# Nanobody edits at an arginine site on a type-4 uracil-DNA glycosylase

An arginine on one of the target's helices marks this site, its positive charge set among largely hydrophobic neighbours. The target is a type-4 uracil-DNA glycosylase from Pseudomonadota, and the binder is a 123-residue nanobody. All structures and binding outcomes here come from computation, not experiment.

Target sequence: MQAMGIPVWMPKTPHPPTPSPSRGEGEQEVVLTTFTSLSPSLLPSPLEGEGLGERGSSSSCTTLSWQDLRSAVQSCTHCEISKARTHTVFGAGNQQAAWMVIGEAPGAEEDRQGEPFVGKAGQLLNNMLLAIGMPRETVYIANVLKCRPPNNRDPKPDEAAHCRGYLERQIALVNPALILVVGRIAAQNLLQTDAPLARLRGKEHRAPLSGIPVVVTYHPAYLLRQPADKRKAWQDLLFAREVFARHVPAP

Starting nanobody: QVQLVESGGGLAKPGGSLRLSCVATGTILSFLFMGWYRQAPGKDRELVAEILDNGPIYYADSVKGRFTISRDDAKNAVYLQMSDLKSEDTAVYYCNIFARVRGSGRRPTRLYWGQGTRVTVSS

Predicted starting complex, target first:
Amino acid sequence: MQAMGIPVWMPKTPHPPTPSPSRGEGEQEVVLTTFTSLSPSLLPSPLEGEGLGERGSSSSCTTLSWQDLRSAVQSCTHCEISKARTHTVFGAGNQQAAWMVIGEAPGAEEDRQGEPFVGKAGQLLNNMLLAIGMPRETVYIANVLKCRPPNNRDPKPDEAAHCRGYLERQIALVNPALILVVGRIAAQNLLQTDAPLARLRGKEHRAPLSGIPVVVTYHPAYLLRQPADKRKAWQDLLFAREVFARHVPAP
Amino acid sequence: QVQLVESGGGLAKPGGSLRLSCVATGTILSFLFMGWYRQAPGKDRELVAEILDNGPIYYADSVKGRFTISRDDAKNAVYLQMSDLKSEDTAVYYCNIFARVRGSGRRPTRLYWGQGTRVTVSS
């Protein structure tokens, strides 16, 4: 009777969709390996003790309240992306959630609505979360970038680094027991690594600043284009549930 | 405040049966998932069986066909019917429940664990 928990969002007979060249899962991008030459995790630490005369740091978002953080994101014009966006996308969901889900950047529908993961990829994410007992309203969802890049291009390394402080403050304020990271770009940014997604999946990681457990899986937009990999994503979600259970100790 | 109370453990012979119960106290608004884990001496805790609020059930391969998980929402309870017990089923069994609770403070949706109930299977 137990059918391995294959959820309804997985097709019976997977069909590969039309490939997207910007999909970072399953493909080895040479440009991606060059991102790690910046090594931003070793230099900036704006979320720890900021405001004490840190060298070169101008950000003090490490102490902002939730309200002030939201306002700072809404008014942010640090990147050229801000000129093309319709709305910033701060994040959505339970601000005291046990899980945080982190993606890379807003798409067209997210930009229009000002909400993360509300397009077709977001609907798949909702089904994935529901299938493992973590419905969307029980998690907090955010992206590394708060603004939609033009034509949905991948974020540039300096754009992701620029927005990193906002994400780190959100992580600190939510203080989740587990972070589920979807997609290569978000995973490489959060974990400060150039490792390919295949090497990051199936392992428990720790967020560099907070120490919060991190599990990596495919971006839902990739899964829409490559449905055969939904079985691997299912494995990642089950692993995330196991990691979550381990880090909430029994009495 | 939510507490989980397991019961039904004890000593059984190979081939025997036991029924574990886990009753949650407190103001639970809804369950998201509930399940049973076990921890044998010297081993890591492992998932045994799990039921999601929307119905899907998972069993570990080692217990498929022998164990059955069920729930009673009116009693805030989850059960594990264990049949055809084997010596390798000897462990402390823990229930867990991920639930929305009224007035739960900082995290209104939380994962709760029981204290555990010991199952010993020996001839």

Numbering is sequential along each chain, without an antibody scheme. Each variant is built on and compared with the baseline, the best design up to that point.

## 1. Tyr58Thr

Tyr58Thr is predicted to be harmless, with no gain, and the baseline stands. The CDR2 tyrosine only grazes the target's Met4, and threonine makes no consistent contact. The ring apparently contributes little.

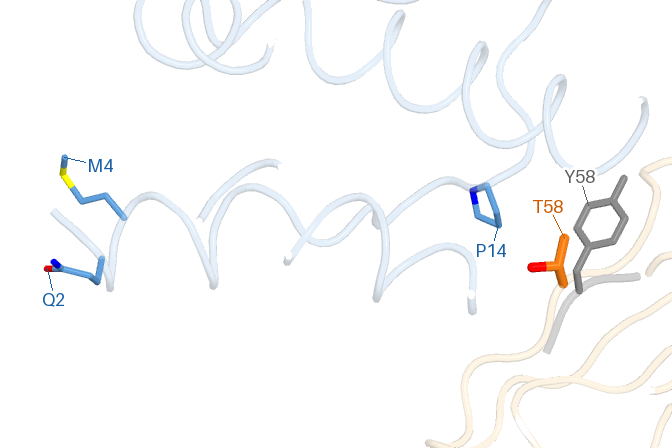
Tyr58Thr with target Gln2, Met4 and Pro14, showing the old side chain in gray, the new in orange and target residues in blue. Here and below, any dashes link polar atoms that lie close in one sampled model; some don't hold up in repeat predictions, and the text doesn't count them.

## 2. Phe33Arg

Phe33Arg is predicted to diminish binding sharply and is discarded. In CDR1, Phe33 rests against the target's Gly133 and Arg241, whereas the variant cannot be placed with confidence. Losing the flat ring and bringing two positive charges together may both contribute.

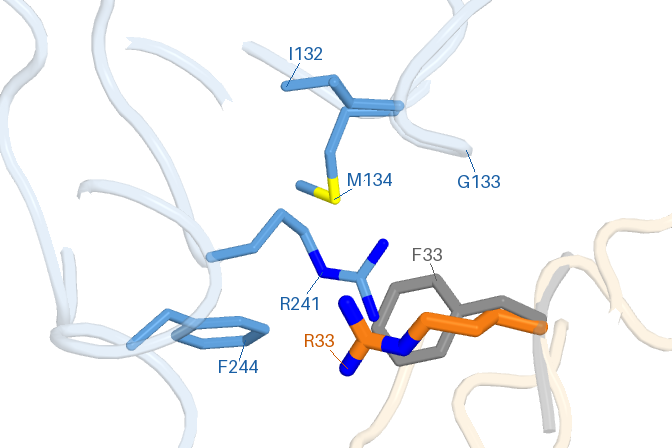
Phe33Arg laid onto the baseline pose, with target Ile132, Gly133, Met134, Arg241 and Phe244.

## 3. Phe98Lys

By the score, Phe98Lys is far inferior and is dropped. The CDR3 phenylalanine lies against the target's Met134 and Phe244, and lysine yields no reliable complex. A charged amine is probably costly to bury between these nonpolar side chains.

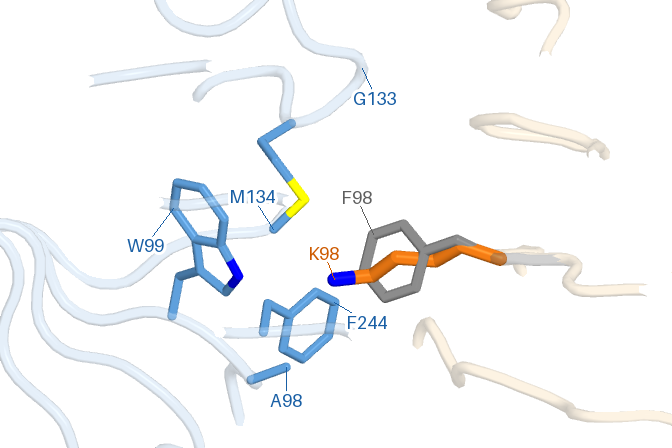
Phe98Lys laid onto the baseline pose, with target Ala98, Trp99, Gly133, Met134 and Phe244.

## 4. Leu52Phe

Leu52Phe is predicted to be very harmful, so leucine stays. This CDR2 residue fits against the target's Ile132 and Gly133, while the variant's placement is uncertain. Both side chains are hydrophobic, which suggests that the larger, stiffer ring is the wrong shape.

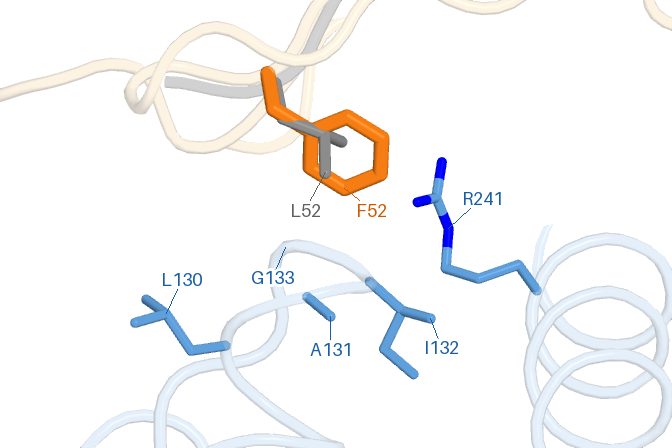
Leu52Phe laid onto the baseline pose, with target Leu130, Ala131, Ile132, Gly133 and Arg241.

## 5. Ile57Trp

Ile57Trp is inferior by the score and is not kept. Ile57, in CDR2, has no stable contact to lose, yet tryptophan leaves the complex poorly defined. The contacts do not explain this, although crowding is possible.

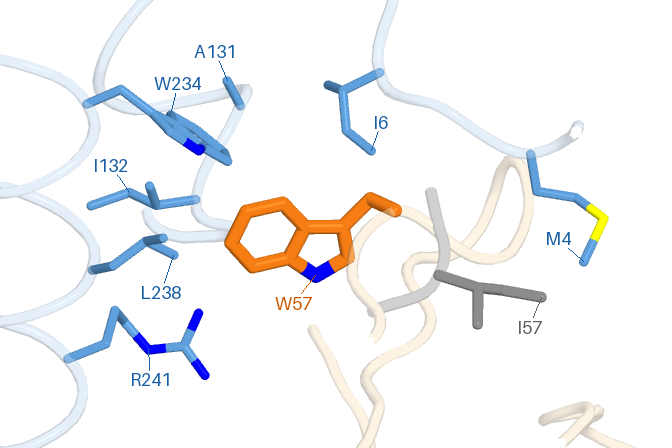
Ile57Trp with target Met4, Ile6, Ala131, Ile132, Trp234, Leu238 and Arg241.

## 6. Pro108Leu

Pro108Leu is predicted to leave binding about unchanged, and the baseline remains. The CDR3 proline brushes the target's Asn94 and Gln96, and leucine packs against Gln96. However, the pose moves and the binder's Arg107 loses its hydrogen bond to the backbone of target Asn175. Gain and loss may cancel.

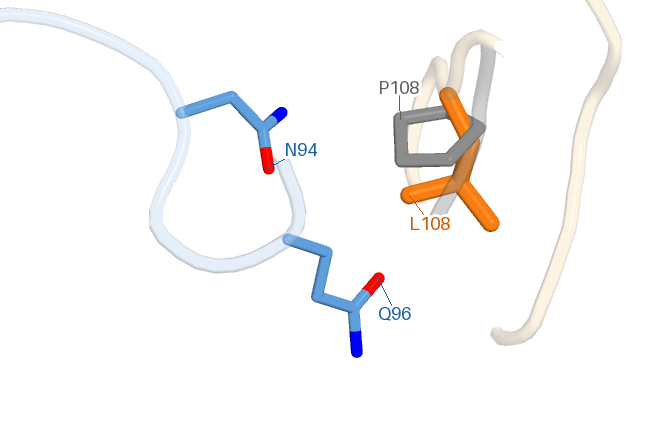
Pro108Leu with target Asn94 and Gln96, the old binder laid onto the new pose.

## 7. Phe33Ser

A large drop in predicted binding rules out Phe33Ser. Phenylalanine covers the target's Gly133 and Arg241, while serine gives no dependable pose. Serine adds no charge, so repulsion alone cannot account for this position's sensitivity, and the missing ring is a likelier common cause.

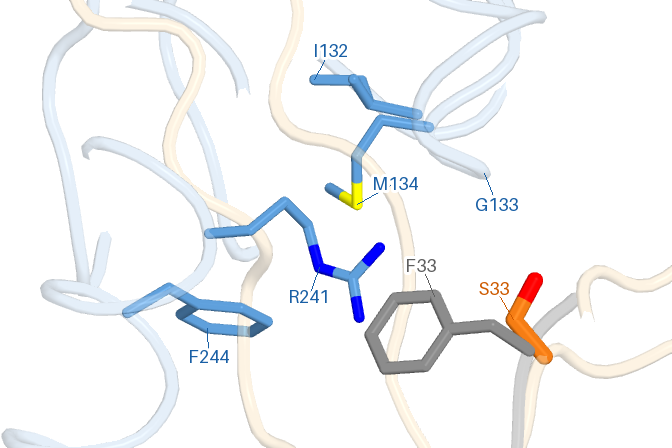
Phe33Ser laid onto the baseline pose, with target Ile132, Gly133, Met134, Arg241 and Phe244.

## 8. Phe33Gly

Phe33Gly is predicted to be severely harmful and is set aside. No side chain remains to meet the target's Gly133 and Arg241, and no convincing complex emerges. Glycine presumably leaves a gap and may also loosen CDR1.

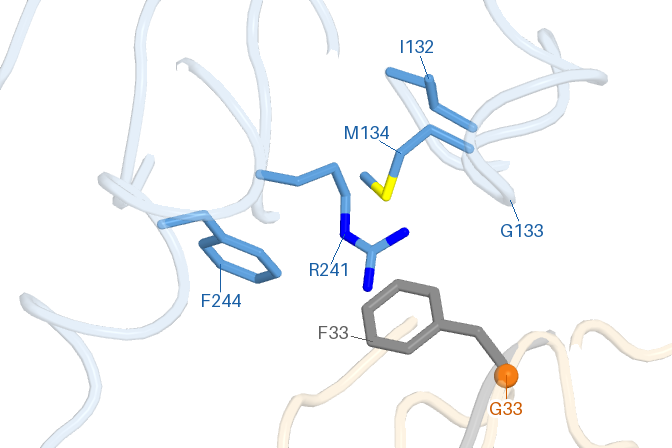
Phe33Gly laid onto the baseline pose, with target Ile132, Gly133, Met134, Arg241 and Phe244.

## 9. Leu111Val

Leu111Val is far inferior by the score, and leucine is retained. From CDR3, Leu111 reaches the target's Phe244 and Val248, but the valine variant has no trustworthy placement. Valine is shorter and branches next to the backbone, so it may fall short of this hydrophobic patch.

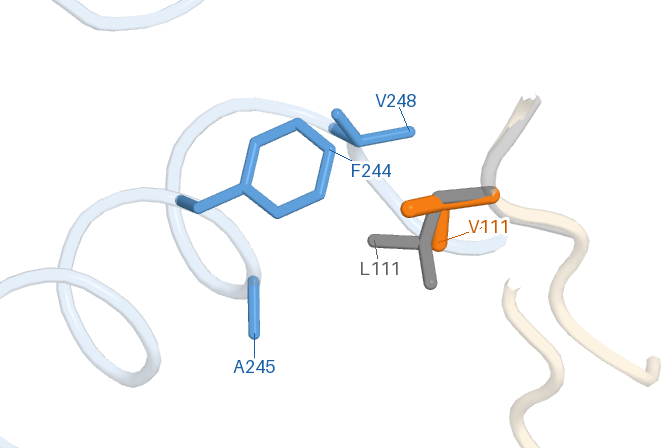
Leu111Val laid onto the baseline pose, with target Phe244, Ala245 and Val248.

## 10. Leu111Asp

Leu111Asp is predicted to diminish binding greatly and is rejected. Leucine's packing on target Phe244 and Val248 gives way to an uncertain pose. A carboxylate suits this surface poorly, and together with valine the result implies a need for both reach and nonpolar character.

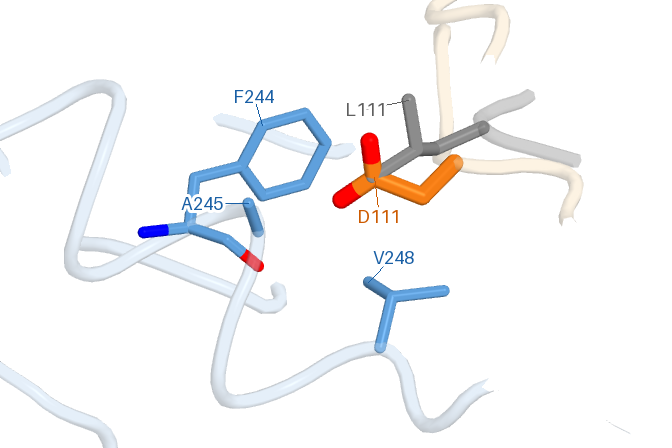
Leu111Asp laid onto the baseline pose, with target Phe244, Ala245 and Val248.

## 11. Glu50Arg

The baseline is kept over Glu50Arg, which is predicted to be highly harmful. Glu50, in CDR2, forms a salt bridge with the target's Arg241, and the variant finds no credible pose. Reversing the charge likely turns attraction into repulsion.

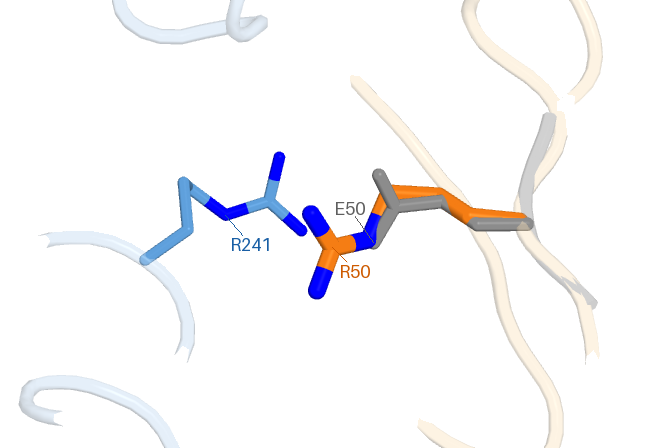
Glu50Arg laid onto the baseline pose, with target Arg241.

## 12. Gly105Ser

Gly105Ser is predicted to be helpful and becomes the baseline. The CDR3 glycine has no lasting contact, whereas serine hydrogen-bonds through its backbone to the target's Gln96. The binder's Phe98 also gains packing on target Ala98, and its Pro108 on Gln96. Since the new bond does not use the hydroxyl, serine may act by restricting the loop's shape.

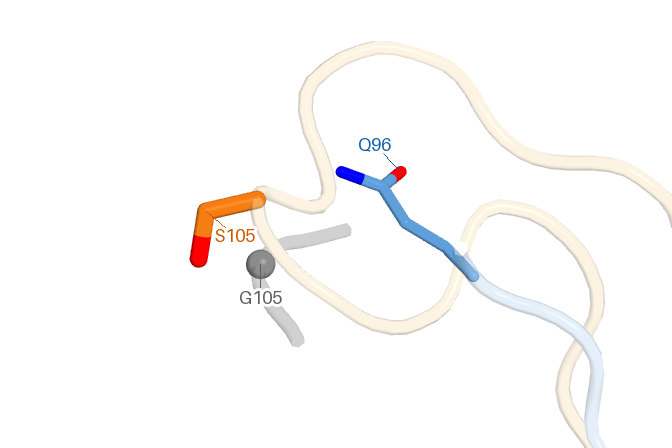
Gly105Ser with target Gln96, the old binder laid onto the new pose.

## 13. Arg107Thr

Arg107Thr is predicted to boost binding substantially and joins Ser105 in the baseline. The CDR3 arginine hydrogen-bonds to the backbones of target Ala97 and Asn175, while threonine uses its own backbone to bond to target Asn94. The pose shifts, and the binder's Arg110 gains a hydrogen bond to the backbone of target Gln96. The shorter side chain may let CDR3 settle better along this target loop.

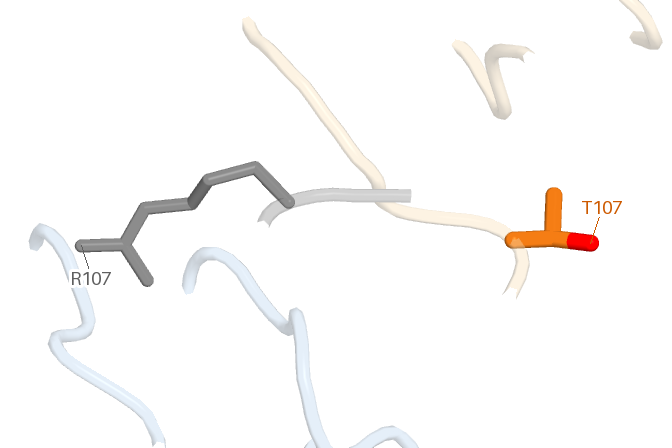
Arg107Thr, the old binder laid onto the new pose, with no target residue near enough to draw.

## 14. Phe33Ile

Phe33Ile is much inferior by the score and is not adopted. Phenylalanine's contacts with target Gly133 and Arg241 give way to an unreliable pose. Hydrophobicity alone seems insufficient, as a branched chain lacks the flat face that can lie against a glycine or an arginine.

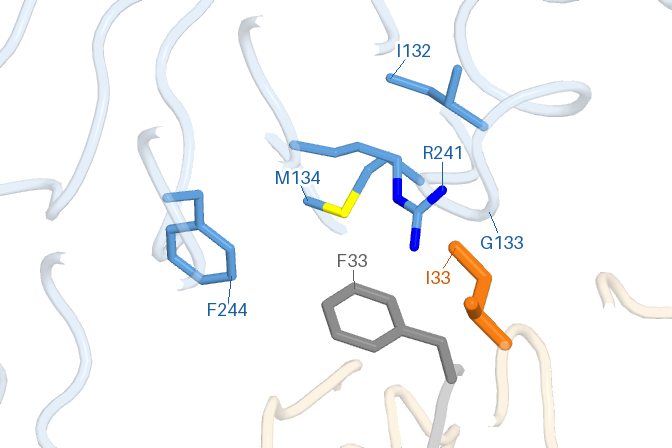
Phe33Ile with target Ile132, Gly133, Met134, Arg241 and Phe244.

## 15. Phe33Tyr

Phe33Tyr is superior by the score and is carried forward. Tyrosine preserves the packing on target Gly133 and Arg241 and adds a hydrogen bond to Arg241. The pose adjusts, and the binder's framework Trp113 gains a hydrogen bond to the backbone of target Ala245. Across the variants at position 33, the aromatic ring appears to be the requirement and its hydroxyl a bonus.

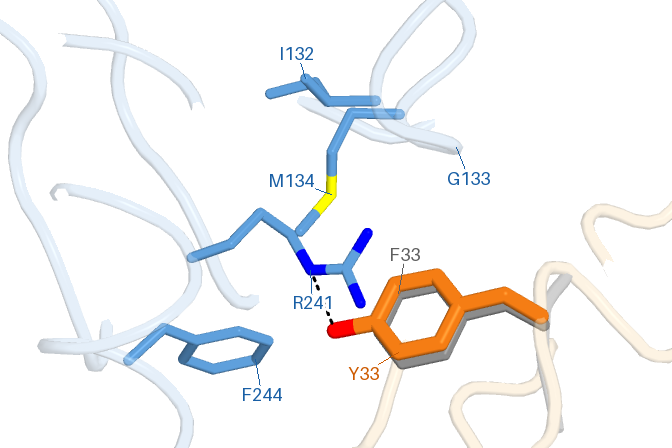
Phe33Tyr with target Ile132, Gly133, Met134, Arg241 and Phe244.

## The resulting design

The best design carries Phe33Tyr/Gly105Ser/Arg107Thr. It is far superior to the start by the score, and its interface is modelled with confidence.

Final nanobody: QVQLVESGGGLAKPGGSLRLSCVATGTILSFLYMGWYRQAPGKDRELVAEILDNGPIYYADSVKGRFTISRDDAKNAVYLQMSDLKSEDTAVYYCNIFARVRGSSRTPTRLYWGQGTRVTVSS

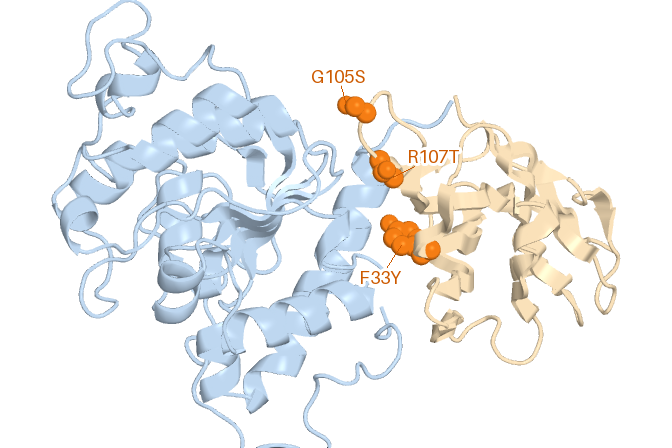
The final complex, with the target in pale blue, the binder in pale orange and side chains that differ from the start as orange spheres.

## What the target wants from a binder

The predictions favor meeting the target's Arg241 with an acid at binder position 50 and an aromatic ring at 33, preferably tyrosine. They also favor closely fitted hydrophobic side chains: binder Leu52 against target Ile132 and Gly133, Phe98 against Met134 and Phe244, and Leu111 against Phe244 and Val248. The binder's Arg100 pairs with target Glu137, and its Trp113 engages Ala245, Val248 and Ala250, though neither was varied.

Along the target loop from Asn94 to Ala98, the predictions favor small polar residues at binder positions 105 and 107. They probably help by shaping CDR3, since the Ser105 bond is not seen in the final model. Binder positions 58 and 108 tolerate the one substitution tried at each.

The predictions disfavor positive charge facing Arg241, loss of the ring at binder position 33, charge at 98 or 111, a shorter side chain at 111, and added aromatic bulk at 52 or 57.